Antibody Fv design against a lipoyl-binding domain-containing protein from Planctomycetota

Target sequence: MDGIVVVPKLGMGNIPIHLSLWLVPTGVVVMQGDRIAELVIGNVVVDLESPANGVLFQHFVDEDEQVQEGQKLAIVKVAP

Starting heavy (HC) and light (LC) chains, each numbered sequentially: VH: QVQLQQSRAELARPGASVKMSCKASGYTFTGYSIQWVKQRPGQALEWIGYISPLDGSTKNNQKFKDKATLTADKSSSTAYMQLSSLTSDDSAVYYCARRGFGFKYWGQGTTLTVSS VL: DIVLTQSPAILSVTPGDSVSLSCRASQSVGLEFHWYQQRSHESPRLLITYASTLASGIPSRFSGNGSGTDFTLNINSVETEDFGMYFCQQVYEDPFTFGGGTKLEIK

Predicted structure:
Amino acid sequence: MDGIVVVPKLGMGNIPIHLSLWLVPTGVVVMQGDRIAELVIGNVVVDLESPANGVLFQHFVDEDEQVQEGQKLAIVKVAP
Amino acid sequence: QVQLQQSRAELARPGASVKMSCKASGYTFTGYSIQWVKQRPGQALEWIGYISPLDGSTKNNQKFKDKATLTADKSSSTAYMQLSSLTSDDSAVYYCARRGFGFKYWGQGTTLTVSS
Amino acid sequence: DIVLTQSPAILSVTPGDSVSLSCRASQSVGLEFHWYQQRSHESPRLLITYASTLASGIPSRFSGNGSGTDFTLNINSVETEDFGMYFCQQVYEDPFTFGGGTKLEIK
């Protein structure tokens, strides 16, 4: 039921991925498809979207940290 | 600049309870869970559980479900762990840690000594 | 509970040696796996996340690899500050568990 936000498959091989910016603080209501973070791969900026409607409940990564495809970045908790 | 400052060492008798604290600074307290970890001298780390400060929800290792109670105070950015019904097996260093993906930031530890 | 078994328990080396530390999980944990260093009288220090991602501020002589059940921490050209305890951790399922540790000591 909870939406797990993960680093998507980006097809960029060995280029390091970083979480550059959180666009949404924890405690804020989000809808599926809302932009919640920015990832940087080389010179490319990719928007990360919420996979579900709910509350952005927790971050797992600080800004500027390196991440890998499939890695959890946040939890969106569906309201009861 | 992220810091977790834990409360001072505790000396307690068997059967007592203690409540230790973990004050967070340098980040948004409600954004990350606070984890608690036990380490007896010369031994491995044991995960006690965590608290999610946003809503106060907790999850405990079942081994500690009747031993440790986790709480948090958003207004002071402080997490607490109460240990009850103390025995000599509870003598250890207790750490709080902020979970990113791994446990990136750790407090300095609070030493608990339980002596009869 | 997922048991993490570290080997060897003690590894005696000379500075400049390259070493590998092993951690084996009792069931698959995918890549939900981390490595920590703990020097005497200090808090644990995160070295590697997600099996192979070097944590911020950690020297590149550290590296990690593996997936599922078998994981390795590599230290290329051990330096004197590297002596201490190394712990693995899984966060795949509750309860999160740590390995028993490998002590890296000077020969």

All structures and binding effects described here are computed predictions, not measurements.

Round 1. The changes are HC Y32L and LC T53S. HC Y32, in CDR-H1, rests against target H59 and F60 and hydrogen-bonds to D62 and the V61 backbone. LC T53, in CDR-L2, contacts target Q66 and hydrogen-bonds to Q68. Evaluated together, the changes are predicted to hurt binding badly. No reliable complex emerges, so new contacts cannot be read. Leucine lacks tyrosine's ring and hydroxyl, which may be the cost.

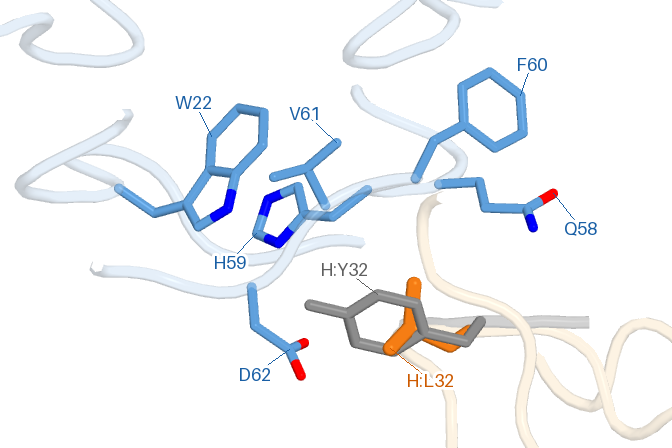
HC Y32L near target H59, F60, V61 and D62, with the old side chain gray, the new one orange and target residues blue. In every panel, a dashed line is a polar contact in that particular model; the text goes by what most predictions agree on, which may be fewer bonds.

Round 2. The starting design receives HC Y32F, HC R99K and LC Y50L. Besides the HC Y32 contacts, this involves HC R99 in CDR-H3, which lies against target F60, and LC Y50 in CDR-L2, which contacts target Q68 and Q71 and hydrogen-bonds to Q68 and G70. The variant is predicted to bind far less strongly. Its placement is uncertain, and although keeping a ring at HC 32 does not suffice here, any of the changes could be responsible.

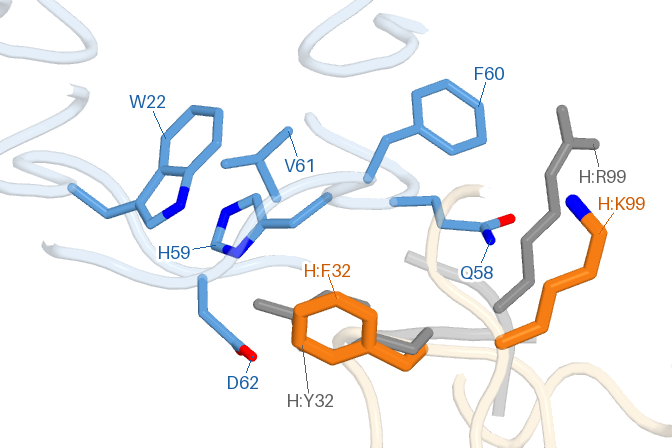
HC Y32F and HC R99K with target W22 and Q58 through D62.

Round 3. HC Y32I is paired with LC T53S, again replacing the tyrosine on target H59 through D62 and the threonine on Q66 and Q68. The modelled variant engages the target much less strongly than the current lead, still the starting design. It has no dependable docking position. Isoleucine, like leucine, presumably cannot supply the tyrosine's hydrogen bonds, though both rounds share the LC change.

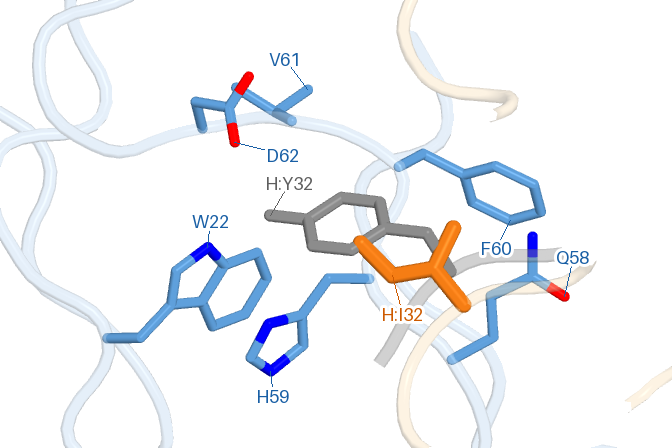
HC Y32I, laid onto the earlier design's pose, with target H59 through D62.

Round 4. HC L54G alters a CDR-H2 leucine lying on target G27 and F57, and HC G100D a CDR-H3 glycine that only grazes target F60. Predicted affinity turns out far lower. The model cannot place the variant with confidence. Lost hydrophobic cover on target F57 and a new acid near D62 and E65 are both plausible causes.

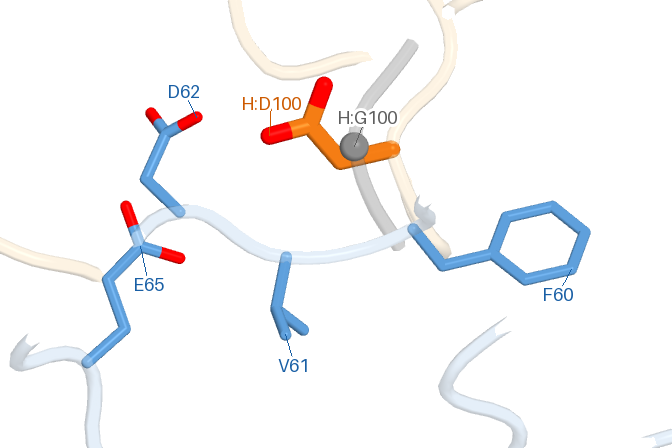
HC G100D beside target F60, V61, D62 and E65.

Round 5. The changes are HC G31E in CDR-H1 and LC T49Y in the framework. The glycine makes a backbone-to-backbone hydrogen bond with target H59, while the threonine just brushes Q68. In this model, the pair appears to leave the binder better at binding, and the variant becomes the current lead. HC E31 keeps the backbone bond, adds another hydrogen bond to target H59 and lies against T26 and H59. LC Y49 reaches the target Q66 backbone with a hydrogen bond. HC T30 and L54 also pick up target T26, while HC R99 now sits near the like charge of K72. Both longer side chains likely reach polar partners that were previously too distant.

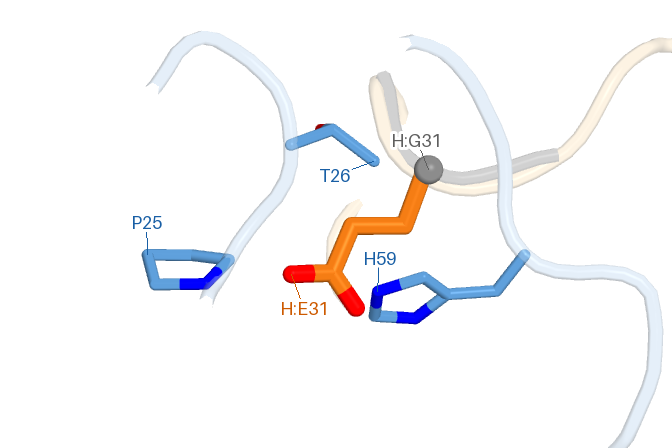
HC G31E with target P25, T26 and H59.

Round 6. HC E31G reverts the residue on target T26 and H59, LC T53D replaces the one on Q66 and Q68, and LC Y92F alters a CDR-L3 residue with no steady target contact. The computed result is much weaker binding. No trustworthy complex forms. Glycine was compatible with a well-defined interface at the start, so the reversion alone probably does not explain this.

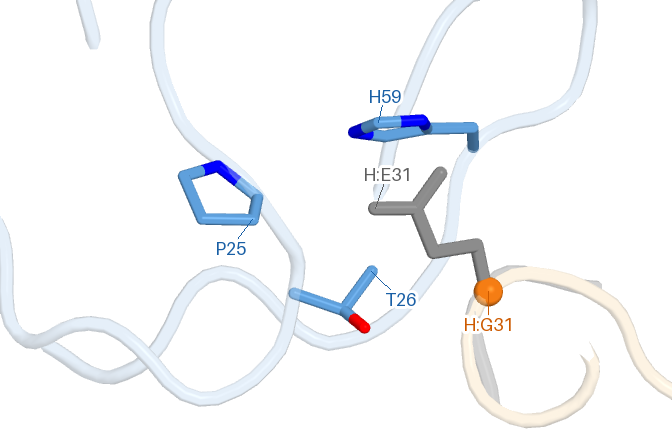
HC E31G, superimposed on the earlier design's pose, with target P25, T26 and H59.

Round 7. LC Y50F and LC T53A each remove a hydroxyl. The tyrosine contacts target Q68 and Q71 and hydrogen-bonds to Q68 and the G70 and Q71 backbone; the threonine contacts Q66 and bonds to Q68. When evaluated, the pair hurts predicted binding. LC F50 lies across target Q68, G70 and Q71, and LC A53 touches Q68, but neither hydrogen-bonds. LC S52 loses its bond to target Q68 too. This polar loop may be left with too few partners.

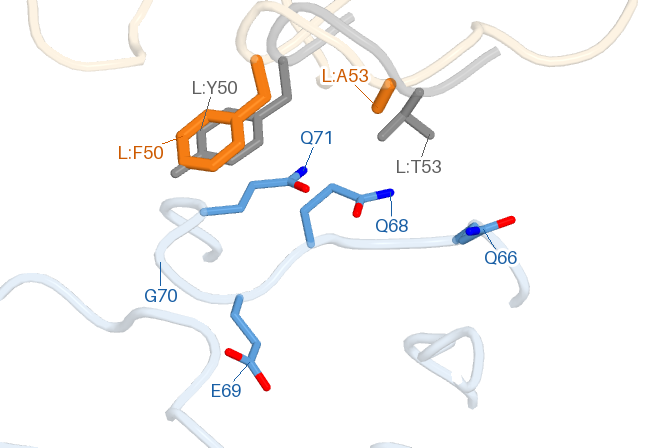
LC Y50F and LC T53A with target Q66 and Q68 through Q71.

Round 8. HC F101I changes a CDR-H3 residue that lies against target Q71 and K72 and pairs its backbone with F60. LC L31K changes a CDR-L1 residue without steady contact. The variant is expected to bind more strongly, and both changes are carried forward. HC I101 retains the backbone bond but leans on target V61 and E65, while LC K31 only skims Q68. The smaller HC side chain may fit more easily, or the lysine may suit the nearby acidic surface.

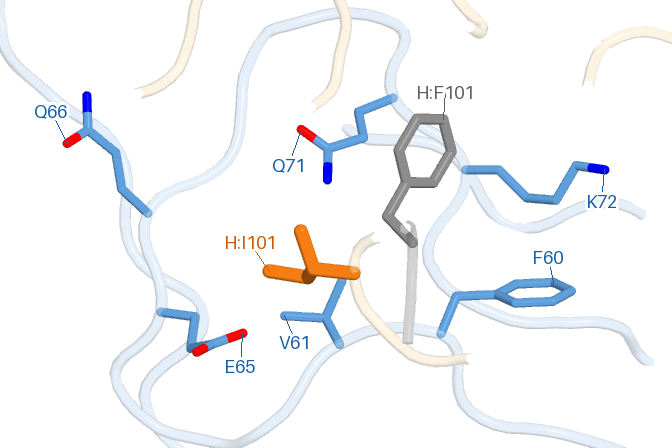
HC F101I with target F60, V61, E65, Q71 and K72.

Round 9. This round combines HC I101A, LC Y50F and LC S52A. The isoleucine contacts target V61 and E65 and bonds to the F60 backbone, the tyrosine bonds to Q68, G70 and Q71, and the serine bonds to Q68. The variant is predicted to engage the target more strongly than the current lead, which it replaces. HC A101 keeps only the backbone bond, LC F50 covers target Q68, G70 and Q71, and LC A52 has no steady contact. The contacts do not explain the gain. Since LC Y50F is tolerated here, LC T53A becomes the likelier liability in round 7, although the backgrounds differ.

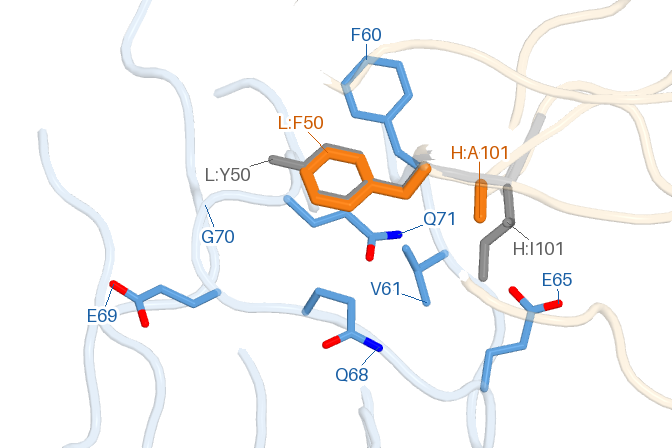
LC Y50F and HC I101A with target F60, V61, E65 and Q68 through Q71.

Round 10. HC T30M replaces a CDR-H1 residue whose backbone bonds to target T26, and HC G100L the glycine at the edge of F60. Modelled affinity comes out much lower. HC M30 loses the bond and only brushes target T26 and F57, while HC L100 presses on F60, V61 and D62. Despite the added contact, leucine may crowd the loop or shield target D62 from water.

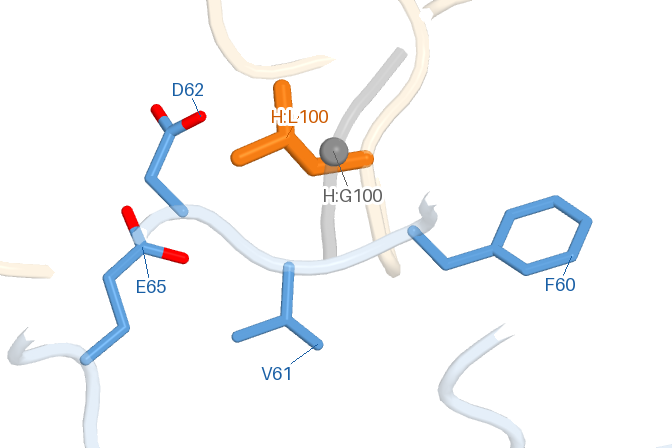
HC G100L with target F60, V61, D62 and E65.

Round 11. HC L54W enlarges the residue on target T26, G27 and F57, and LC T53S trims the one on Q66 and Q68. In this model, the changes appear to leave the binder worse at binding. HC W54 adds contact with target V55 and a bond to the F57 backbone, while LC S53 keeps only its Q68 bond. Nearby hydrogen bonds rearrange, HC E31 loses its backbone pairing with target H59, and HC D55 leaves F57. The bulky indole may displace its neighbors.

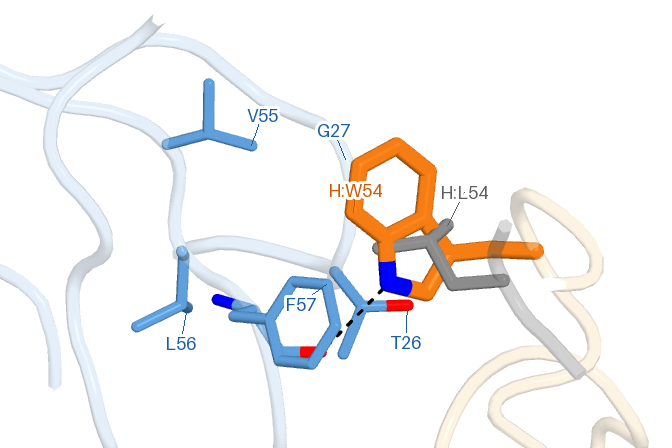
HC L54W with target T26, G27, V55, L56 and F57.

Round 12. The changes are HC R99V and LC F50Q. The arginine lies on target F60 close to K72, and the phenylalanine spans Q68, G70 and Q71. The computed binding is weaker. HC V99 still contacts target F60, without the charge repulsion, and HC G100 and K104 gain bonds to D62. LC Q50 contacts only target Q71, so the lost ring coverage may outweigh those gains.

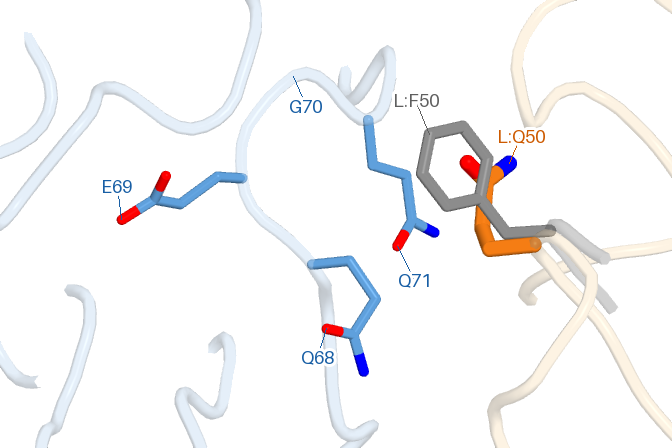
LC F50Q with target Q68, E69, G70 and Q71.

Round 13. HC Y32L is combined with LC Y49F. The HC tyrosine lies along target H59, F60 and V61 and bonds to the V61 backbone; the LC tyrosine bonds to the Q66 backbone. Evaluation predicts that the pair greatly hurts binding. HC L32 still contacts target H59 and F60, LC F49 only grazes Q66 and Q71, and both hydrogen bonds disappear. New bonds from HC E31 and S52 evidently do not compensate, suggesting that at least one of the tyrosines matters.

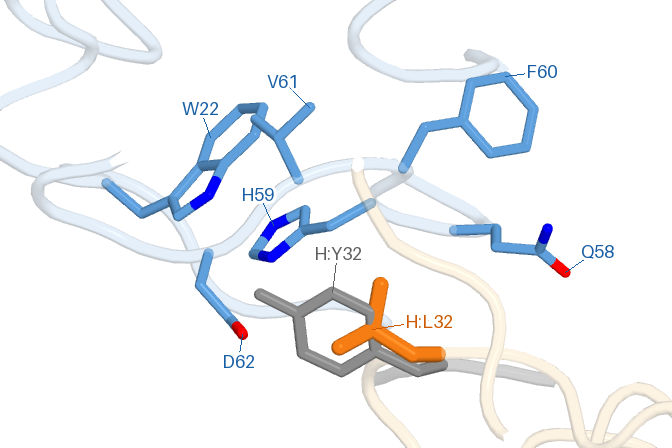
HC Y32L with target W22 and Q58 through D62.

Round 14. HC S33D changes a CDR-H1 serine bonded to target Q58, HC R99I the arginine on F60, and HC Y105H a CDR-H3 residue in faint contact with D62. This variant is predicted to bind less strongly. HC D33 keeps the Q58 bond, HC I99 keeps the F60 contact, and HC H105, G100 and K104 gain bonds to target D62. These contacts do not account for the decline. As in round 12, removing the arginine may cost more than relieving its repulsion gains.

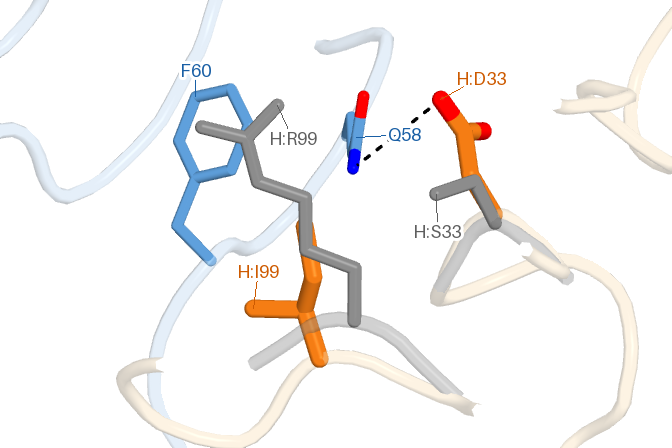
HC R99I and HC S33D with target Q58 and F60.

Round 15. HC T30Q and HC G100F replace the threonine bonded to target T26 and the glycine beside F60. In the prediction, the variant engages the target far less strongly than the current lead. HC Q30 loses its bond, and HC F100 lies against target V61, D62 and E65. The pattern echoes round 10: a hydrophobic group beside acids may be costly, though HC 30 changes both times.

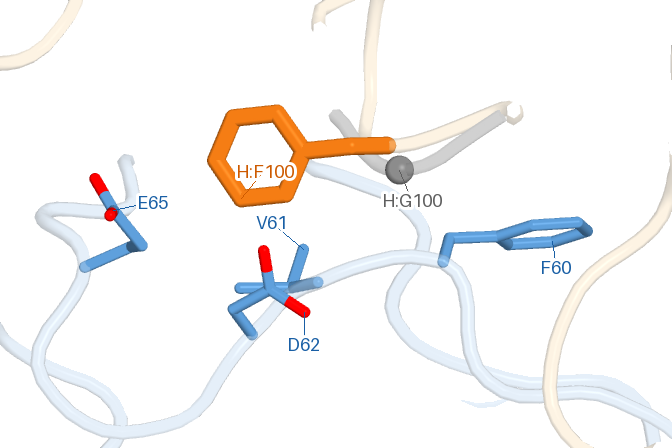
HC G100F with target F60, V61, D62 and E65.

Round 16. HC S33D, at the target Q58 contact, is joined by HC K104L and HC Y105L, whose original CDR-H3 side chains lightly touch target E65 and D62, respectively. Computed affinity turns out far lower. HC D33 still bonds to target Q58, HC L104 skims D62 and E65, and HC L105 has no steady contact. Such small contact differences explain little, but a more negative binder may suit this acidic loop poorly.

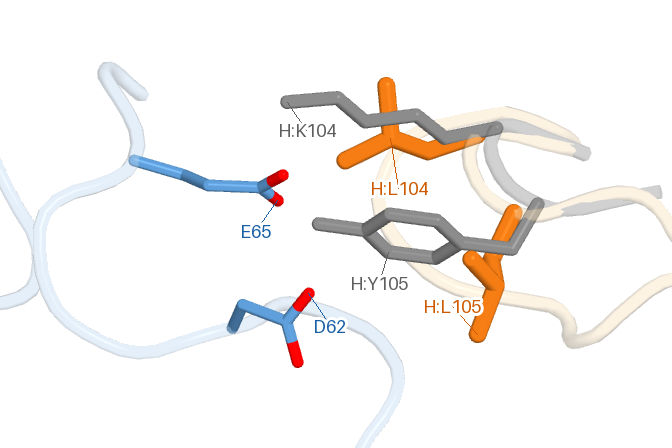
HC K104L and HC Y105L with target D62 and E65.

Round 17. HC R98H replaces the CDR-H3 arginine salt-bridged to target D62, and LC F50E the ring over Q68, G70 and Q71. In this model, the binder appears much worse at binding. Its position on the target is unresolved. Histidine is shorter and mostly neutral, so the salt bridge probably goes, and the new glutamate may be repelled by target E69.

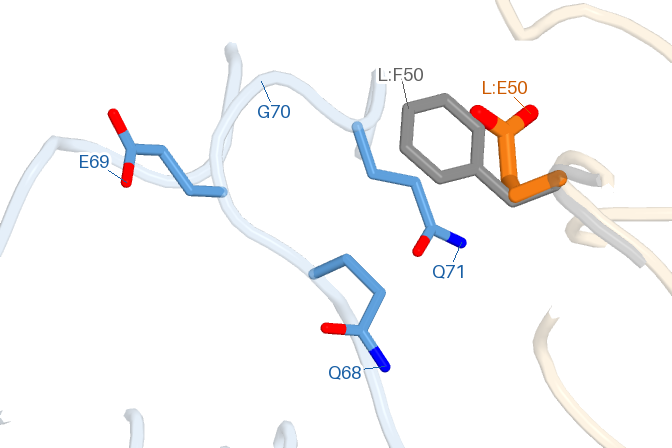
LC F50E, overlaid on the earlier design's pose, with target Q68 through Q71.

Round 18. LC Y49K changes the tyrosine bonded to the target Q66 backbone, and LC F50G the ring spanning Q68, G70 and Q71. The computed outcome is far weaker binding. LC K49 keeps the Q66 bond and forms a salt bridge with target E65, and HC D55 forms one with K77. LC G50 offers only a backbone bond to target Q68. The new charge pairs apparently cannot replace the aromatic surfaces.

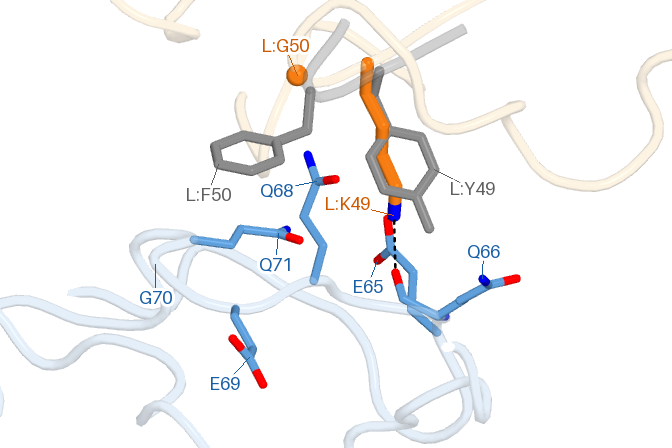
LC Y49K and LC F50G with target E65, Q66 and Q68 through Q71.

The overall best is the round 9 design, predicted to bind far better than the start, with a confidently modelled interface. It carries HC G31E and F101A, and LC L31K, T49Y, Y50F and S52A.

Final sequences: VH: QVQLQQSRAELARPGASVKMSCKASGYTFTEYSIQWVKQRPGQALEWIGYISPLDGSTKNNQKFKDKATLTADKSSSTAYMQLSSLTSDDSAVYYCARRGAGFKYWGQGTTLTVSS VL: DIVLTQSPAILSVTPGDSVSLSCRASQSVGKEFHWYQQRSHESPRLLIYFAATLASGIPSRFSGNGSGTDFTLNINSVETEDFGMYFCQQVYEDPFTFGGGTKLEIK

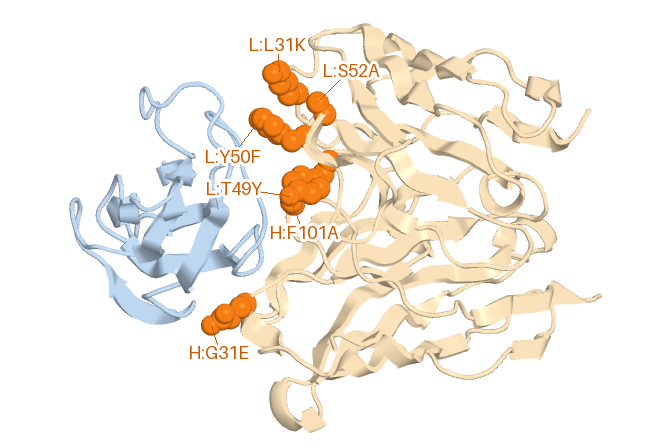
The whole final complex, with the target pale blue, the binder pale orange and side chains that differ from the start as orange spheres.

The predictions favor a binder that hydrogen-bonds along the backbone of target H59, F60 and V61, using glutamate at HC 31, tyrosine at HC 32 and a small residue at HC 101. They favor arginine at HC 98 opposite target D62, arginine at HC 99 against F60, and a moderate hydrophobe such as leucine at HC 54 over T26, G27 and F57. Along target Q66 through Q71, they favor tyrosine at LC 49, an aromatic ring at LC 50 and threonine at LC 53.

They disfavor replacing HC Y32 or T30, adding a side chain at HC G100, removing the LC 50 ring, and making the binder more negative near the acidic loops. Every round changes several residues, so these preferences are inferred from combinations, and extra contacts alone often fail to improve predicted binding.